User: The target is a phage head closure protein from Pyruvatibacter, possibly just one domain: MTQLYALRPGQLRKRLVLETPIDASDGGGGTTRSWQVATSFWGAVTPLAAGPGIDAEQPGGTVRYRVTCRHRTDIRPGHRLRNGTQTLRVDAVLDPDGTRRWTEARCHEHQP

The binder is a nanobody, numbered sequentially, that starts as: EVQLVESGGGLVQAGGSLRLSCVASGILISDGSYAWYRQPPGNERDWVATIYGGLIQYADSVKGRFTVSRDNAKNTLYLQMNSLEPEDTATYYCWDIHNVIWGQGTLVTVSS

Computed backbone of the complex, before any changes:
């Protein structure tokens, strides 16, 4: 039996902030990254898995999330989504059923 | 046991090329979705590229210079890096989006 994820409009209860990266030269051959608020939107944030992953530069674990919202084209991999104090990094963006009704972002967060 | 192991990093002069490999064990590369990330010295981990099914997307800073591919027979994900610049200097990681597994990283140093 295949279990399908049901998407209901009432489950889009989190006010998420879309942030996009701005890279600036630091004058020494490198770049400094900052984040600009682009917009906000309603979405659902669903934890999917936590992994102990081997990651020398990120102490602690990584948690994977699915963020679901109404269809949009401005969320891209490399962006981040803020949910209050939670910061989610976008790995992939999908049309989960191919109908252009929904956007699903596969994200991760470093857990302290 | 699922593992991702990166290799192919090293020292290269600006304008040069390198191909990074990410060899998977315990899973099939053909069945998964992956991203390349990089961490420049002293900076946060930065998205480079995603392969999700047949969809491949690149960060603007690498588009046209980097190419992601996979060789299902060798269970390996590749990142071909051409026209390398000093700002490409970083530790490069492959990331299994679904299994929450990072590789150990491979260091790329681009000197001018």
């Amino acid at each position: 039996m295949t279990q399908l994820y049901a998407l209901r409009p009432g489950q889009l209860r989190k006010r998420l902030v879309l942030e996009t990266p701005i890279d600036a030269s630091d004058g020494g051959g490198g770049t400094t990254r900052s984040w600009q608020v682009a917009t906000s939107f309603w979405g659902a944030v669903t934890p999917l898995a936590a992994g102990p992953g081997i990651d020398a530069e990120q102490p602690g674990g990584t948690v994977r999330y699915r963020v679901t919202c109404r269809h949009r084209t401005d969320i891209r991999p490399g962006h981040r989504l803020r949910n209050g104090t939670q910061t989610l990094r976008v790995d992939a963006v999908l049309d989960p059923d191919g109908t252009r009704r929904w956007t699903e972002a596969r994200c991760h967060e470093h857990q302290p | 046991e699922v593992q991702l192991v990166e290799s192919g990093g090293g020292l290269v002069q600006a304008g040069g090329s390198l191909r990074l490999s990410c060899v998977a064990s315990g899973i099939l590369i053909s069945d998964g979705s992956y991203a390349w990330y990089r961490q420049p010295p002293g900076n946060e981990r930065d998205w480079v590229a995603t392969i999700y099914g047949g969809l491949i997307q690149y960060a603007d800073s690498v588009k046209g210079r980097f190419t992601v591919s996979r060789d299902n027979a060798k269970n390996t994900l590749y990142l071909q890096m051409n026209s390398l610049e000093p700002e490409d200097t970083a530790t490069y990681y492959c990331w299994d989006i679904h299994n929450v597994i990072w590789g150990q990283g491979t260091l790329v140093t681009v000197s001018s």

Where does it sit?

Reply: Mostly on the target's strands, around Asp91, Arg64, Arg106 and His108, and on the loop at Pro77, using CDR2, CDR3 and framework residues. All structures and outcomes here are computed, not measured. Each variant is compared with the baseline, the best design so far.

User: T50V with Y52F: good idea or bad idea for binding?

Reply: Bad idea; predicted binding drops sharply. In the binder's CDR2, Thr50 hydrogen-bonds to the backbone of target Asp91, and Tyr52 lies against target Ala92, Leu94 and Arg106. Both lose a hydroxyl, and no reliable pose emerges.

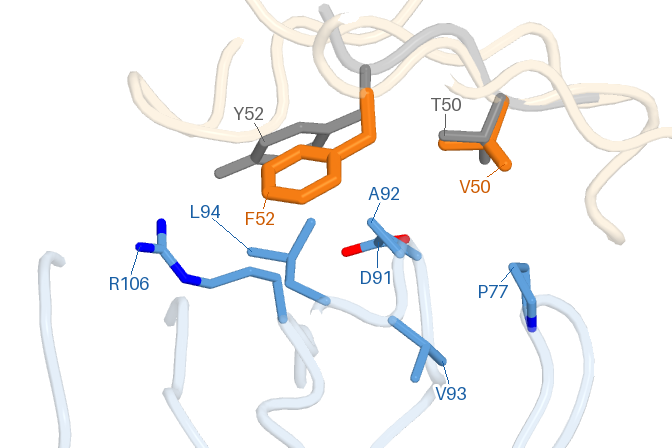
T50V and Y52F overlaid on the earlier pose near Asp91 and Leu94, with old side chains gray, new ones orange and target residues blue. Only one of the repeated predictions is pictured each time, with dashes for its possible hydrogen bonds; some don't hold up in repeat predictions, and the text doesn't count them.

User: Does T50V alone make it bind better?

Reply: No, it is predicted to bind far worse, again without a dependable pose. Valine has threonine's shape but cannot hydrogen-bond through its side chain, suggesting that the link to target Asp91 anchors the binder.

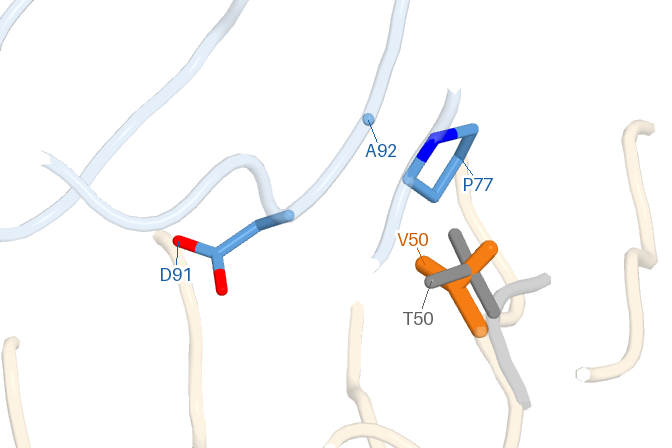
T50V near target Pro77, Asp91 and Ala92.

User: What do T50L and V100N do to affinity?

Reply: They lower it greatly in the model, leaving the pose uncertain. Leucine also lacks the hydroxyl, which could suffice as an explanation. Asparagine replaces CDR3's Val100, which rests on target Thr62 and Arg64, but its effect is inseparable.

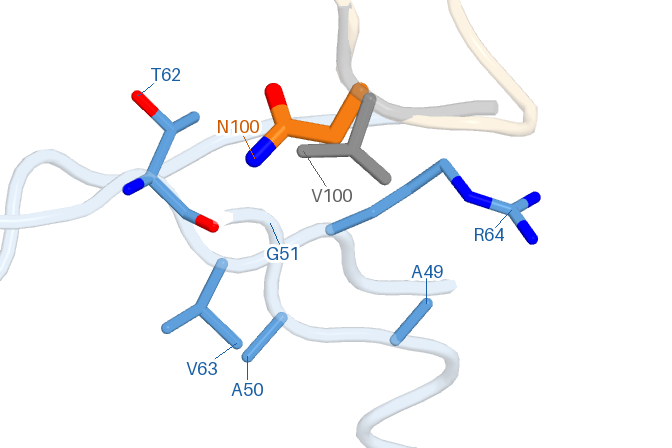
V100N overlaid on the earlier pose near target Thr62 and Arg64.

User: Can the H98D, V100Q variant out-bind the baseline?

Reply: Yes, it is predicted to, and becomes the baseline. The longer Gln100 keeps target Thr62 and Arg64 and also reaches Ala50. Binder position 98 trades its backbone hydrogen bond to target Arg64 for one to Gly51. Binder Ile97 loses its own bond to Arg64, and Trp95 its packing on target Asp91. The added loop contacts may outweigh those losses, though neither replacement can be credited alone.

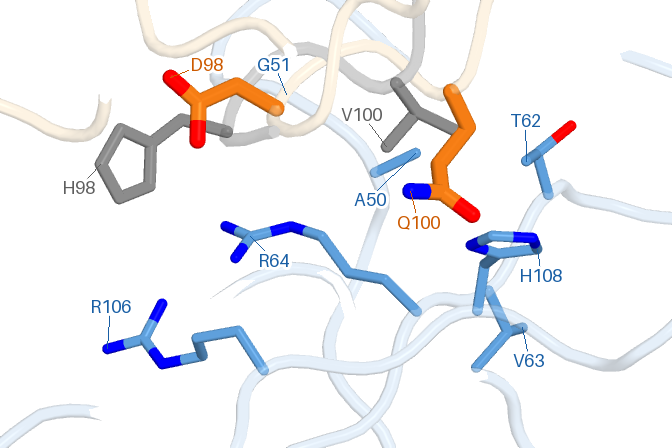
H98D and V100Q near target Ala50, Gly51, Thr62 and Arg64.

User: If we make W95L and Q100I, do we lose affinity?

Reply: Yes, predicted affinity falls steeply. CDR3's Trp95 hydrogen-bonds to target Asp91 and packs against His108; leucine, smaller and without a ring NH, only grazes them. Binder Ile100 exchanges target Ala50 for His108. Losing the tryptophan is the likelier cause.

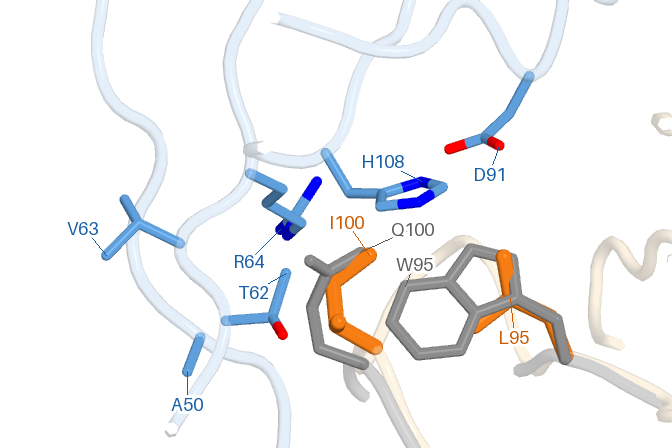
W95L and Q100I near target Thr62, Asp91 and His108.

User: T50N with Y52V: good idea or bad?

Reply: Bad; modelled binding drops heavily, with no trustworthy pose. Asparagine is polar but may not reproduce threonine's geometry at target Asp91. Valine removes the ring covering target Ala92, Leu94 and Arg106, and the baseline's hydrogen bond to that arginine.

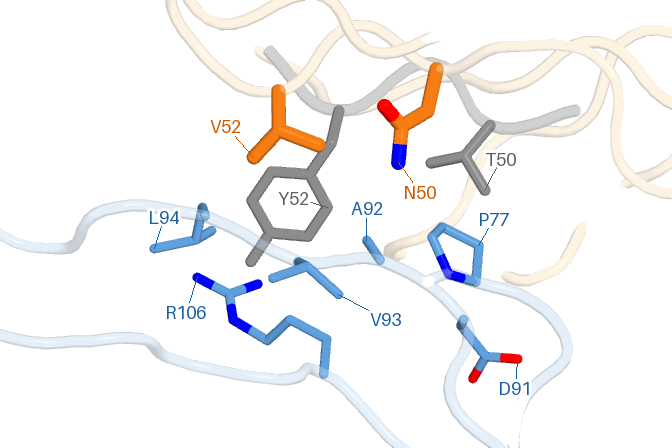
T50N and Y52V near target Asp91, Leu94 and Arg106.

User: Do Q57F and Q100W improve binding?

Reply: No, the prediction is far worse, and the pose is unresolved. CDR2's Gln57 rests on target Pro77, and binder Gln100 on Ala50, Thr62 and Arg64. Either large ring might crowd its site.

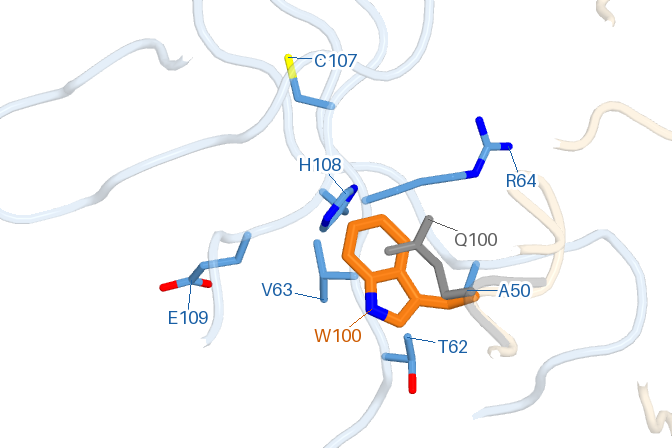
Q100W overlaid on the earlier pose near target Thr62, Arg64 and His108.

User: What does Y52L do to affinity?

Reply: It lowers predicted affinity. Leucine keeps target Leu94 but loses Ala92 and Arg106, hydrogen bond included. Hydrophobicity alone seems insufficient where a flat ring spans all three.

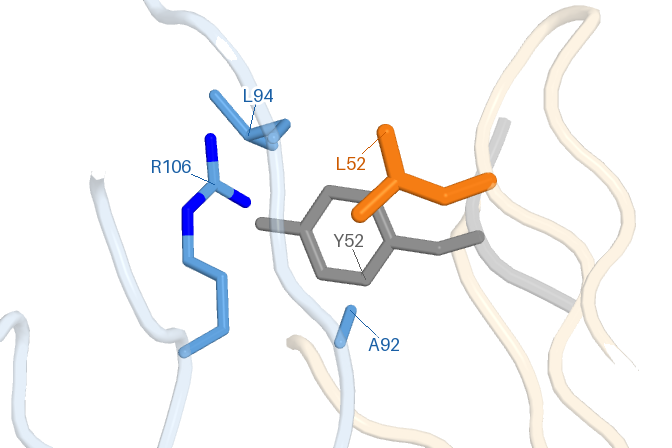
Y52L near target Ala92, Leu94 and Arg106.

User: Can Q57L with N99V beat the baseline?

Reply: No, it falls far short in the model and has no convincing pose. The binder's amides beside target Pro77 and Gly51 both become hydrophobic. The contacts don't explain the drop, though both variants replacing Gln57 fare poorly.

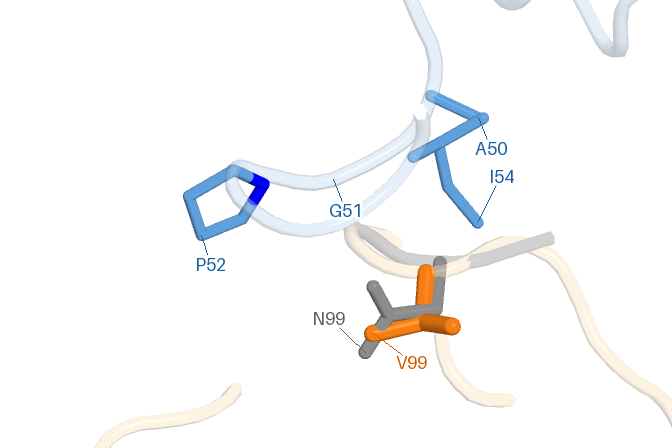
N99V overlaid on the earlier pose near target Gly51 and Pro52.

User: If we make Y52D, do we lose affinity?

Reply: Yes, a great deal, by prediction. The short, charged aspartate scarcely reaches target Ala92 and Leu94, a poor match for nonpolar surface. Binder Asp98 gains a salt bridge to target Arg106, which apparently cannot compensate.

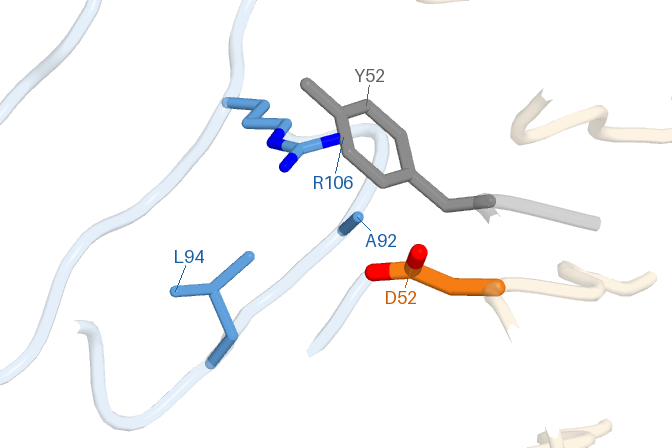
Y52D near target Ala92, Leu94 and Arg106.

User: Y52F with N99W: good idea or bad?

Reply: Bad; computed binding drops. Binder Phe52 keeps all three packing partners but loses the hydrogen bond to target Arg106. Binder Trp99 moves from target Gly51 to Pro52 and Ile54. Either change could be responsible.

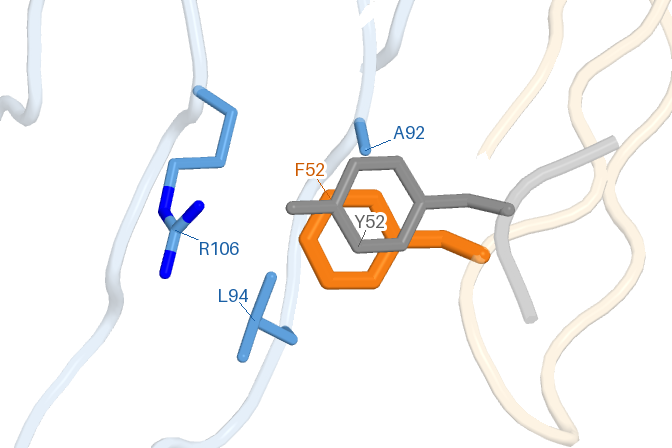
Y52F near target Ala92, Leu94 and Arg106.

User: Do I56L and Q100G improve binding?

Reply: Yes, predicted binding goes up, giving a new baseline. CDR2 position 56 has no steady contact before or after. Binder Gly100 gives up side-chain packing for a backbone-to-backbone hydrogen bond with target Thr62. Binder Trp95 now packs on target Arg64 and Asp91, and Ile97 regains its bond to Arg64, while Asp98 loses Gly51 and Asn43 loses Thr31. Glycine may let CDR3 settle closer, though its effect isn't isolated.

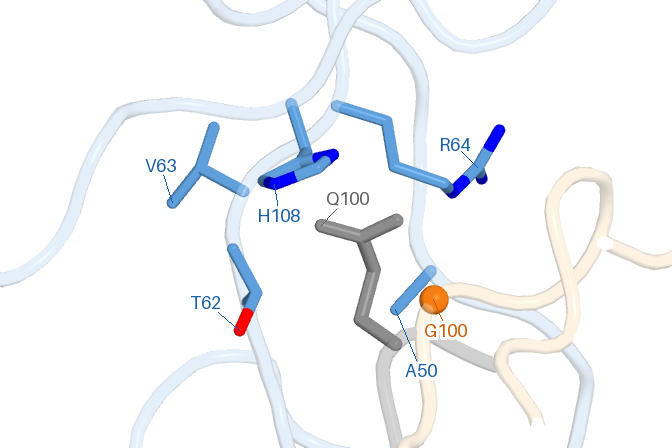
Q100G near target Ala50, Thr62 and Arg64.

User: What does I101A do to affinity?

Reply: It raises predicted affinity and joins the baseline. CDR3's Ile101 leans on target Ile54 and Gly60, whereas alanine only brushes Ile54. Reduced contact doesn't explain a gain; perhaps less bulk eases the fit against that loop.

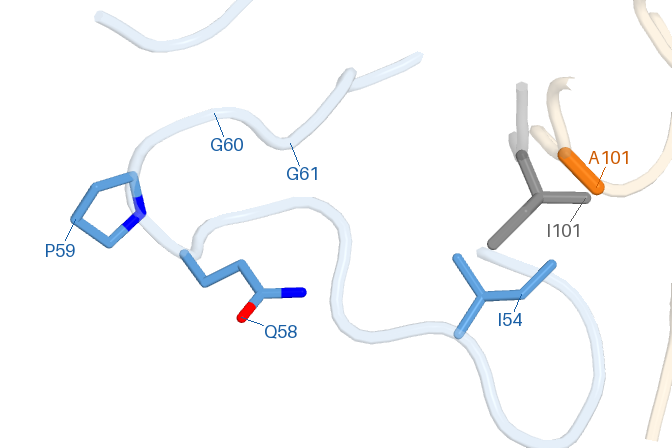
I101A near target Ile54 and Gly60.

User: Can T50N with G100D out-bind the baseline?

Reply: No, it is predicted to fall far short, with no settled pose. The threonine bonding to target Asp91 is gone again. Aspartate also adds charge where binder Gly100 now only skims target Ile54 and Arg64, but its share is unknown.

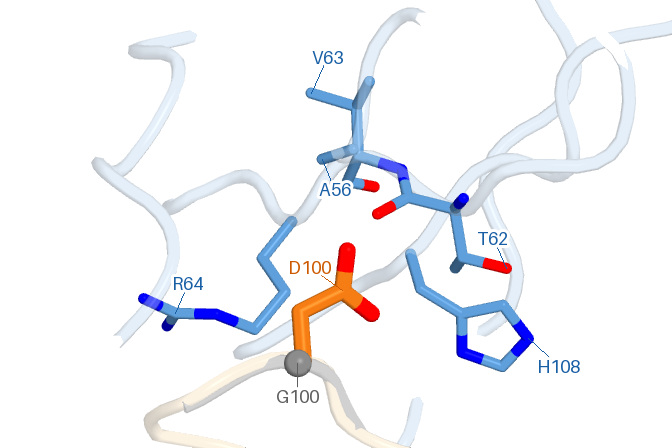
G100D overlaid on the earlier pose near target Thr62 and Arg64.

User: If we make Y52R and G100V, do we lose affinity?

Reply: Yes, modelled affinity falls sharply. Binder Arg52 keeps only target Leu94 and brings positive charge near Arg106, while binder Val100 hardly meets Arg64. Binder Asn99 loses its packing and backbone bond with target Gly51. The Asp98 salt bridge to target Arg106 reappears without rescuing the variant.

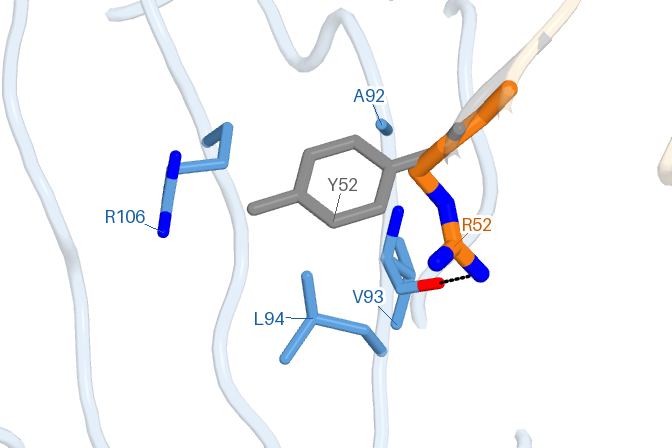
Y52R near target Ala92, Leu94 and Arg106.

User: I97Y: good idea or bad?

Reply: Bad; predicted binding drops. In CDR3, tyrosine keeps isoleucine's contacts with target Arg64 and Asp91, adds Leu48, Arg106 and Cys107, and hydrogen-bonds to Tyr65's backbone. Binder Asp98 also pairs with Arg106. But binder Tyr52 loses target Ala92 and Asn99 loses Gly51, so the ring probably displaces its neighbors.

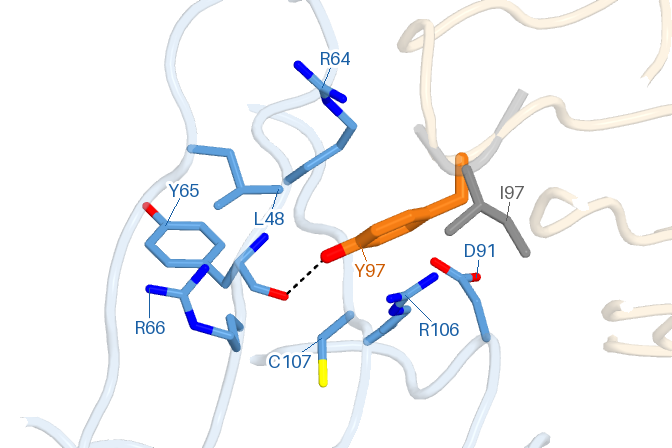
I97Y near target Leu48, Arg64, Tyr65 and Asp91.

User: Do D98S and N99R improve binding?

Reply: No, predicted binding stays about the same, so the baseline stands. Binder Ser98 keeps the backbone bond to target Arg64, Arg99 keeps both contacts with Gly51, and Asn43 regains Thr31. Bonding through the backbone may explain this tolerance.

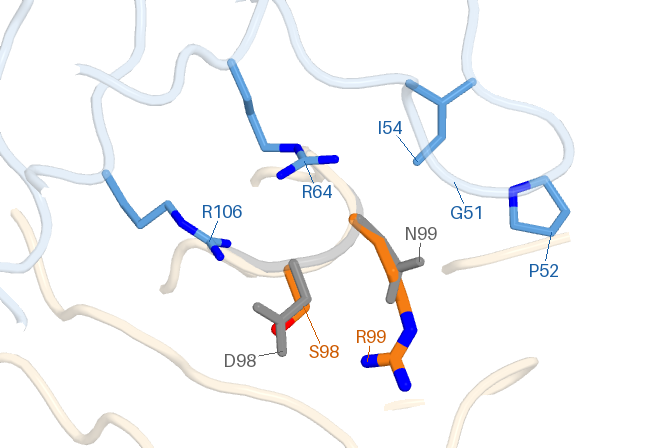
D98S and N99R near target Gly51 and Arg64.

User: Which design is best overall?

Reply: The one carrying I56L, H98D, V100G and I101A, predicted to bind far better than the start, with a confidently modelled interface: EVQLVESGGGLVQAGGSLRLSCVASGILISDGSYAWYRQPPGNERDWVATIYGGLLQYADSVKGRFTVSRDNAKNTLYLQMNSLEPEDTATYYCWDIDNGAWGQGTLVTVSS

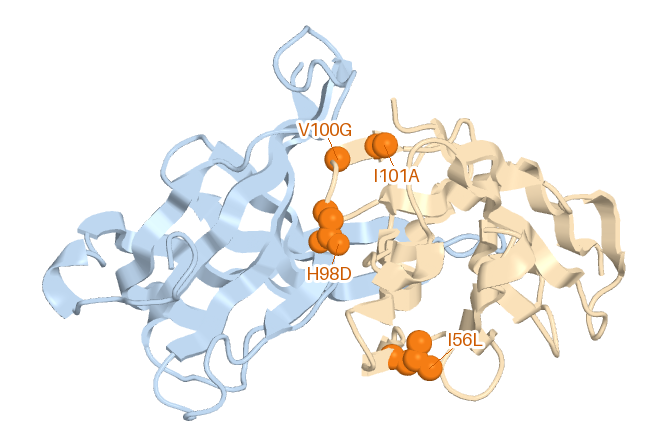
The final complex, with the target pale blue, the binder pale orange and changed side chains as orange spheres.

User: What does this target want from a binder?

Reply: The predictions favor surrounding target Asp91 with hydrogen bonds, from binder Thr50 to its backbone and from Tyr37 and Trp95. They favor tyrosine at binder position 52, spanning target Ala92, Leu94 and Arg106, and, less certainly, Gln57 against Pro77. Binder framework residues Glu44, Asp46 and Trp47 meet target Arg89, Arg33 and Pro77 respectively, but no variant tests them.

In CDR3, they favor tryptophan at 95, isoleucine over tyrosine at 97, and small residues at 100 and 101, with the clearest evidence at 101. Positions 98 and 99 bond through their backbones to target Arg64 and Gly51 and accept some polar alternatives. The predictions argue against replacing Thr50, putting aliphatic or charged residues at 52, and adding bulk that gains contacts at its neighbors' expense.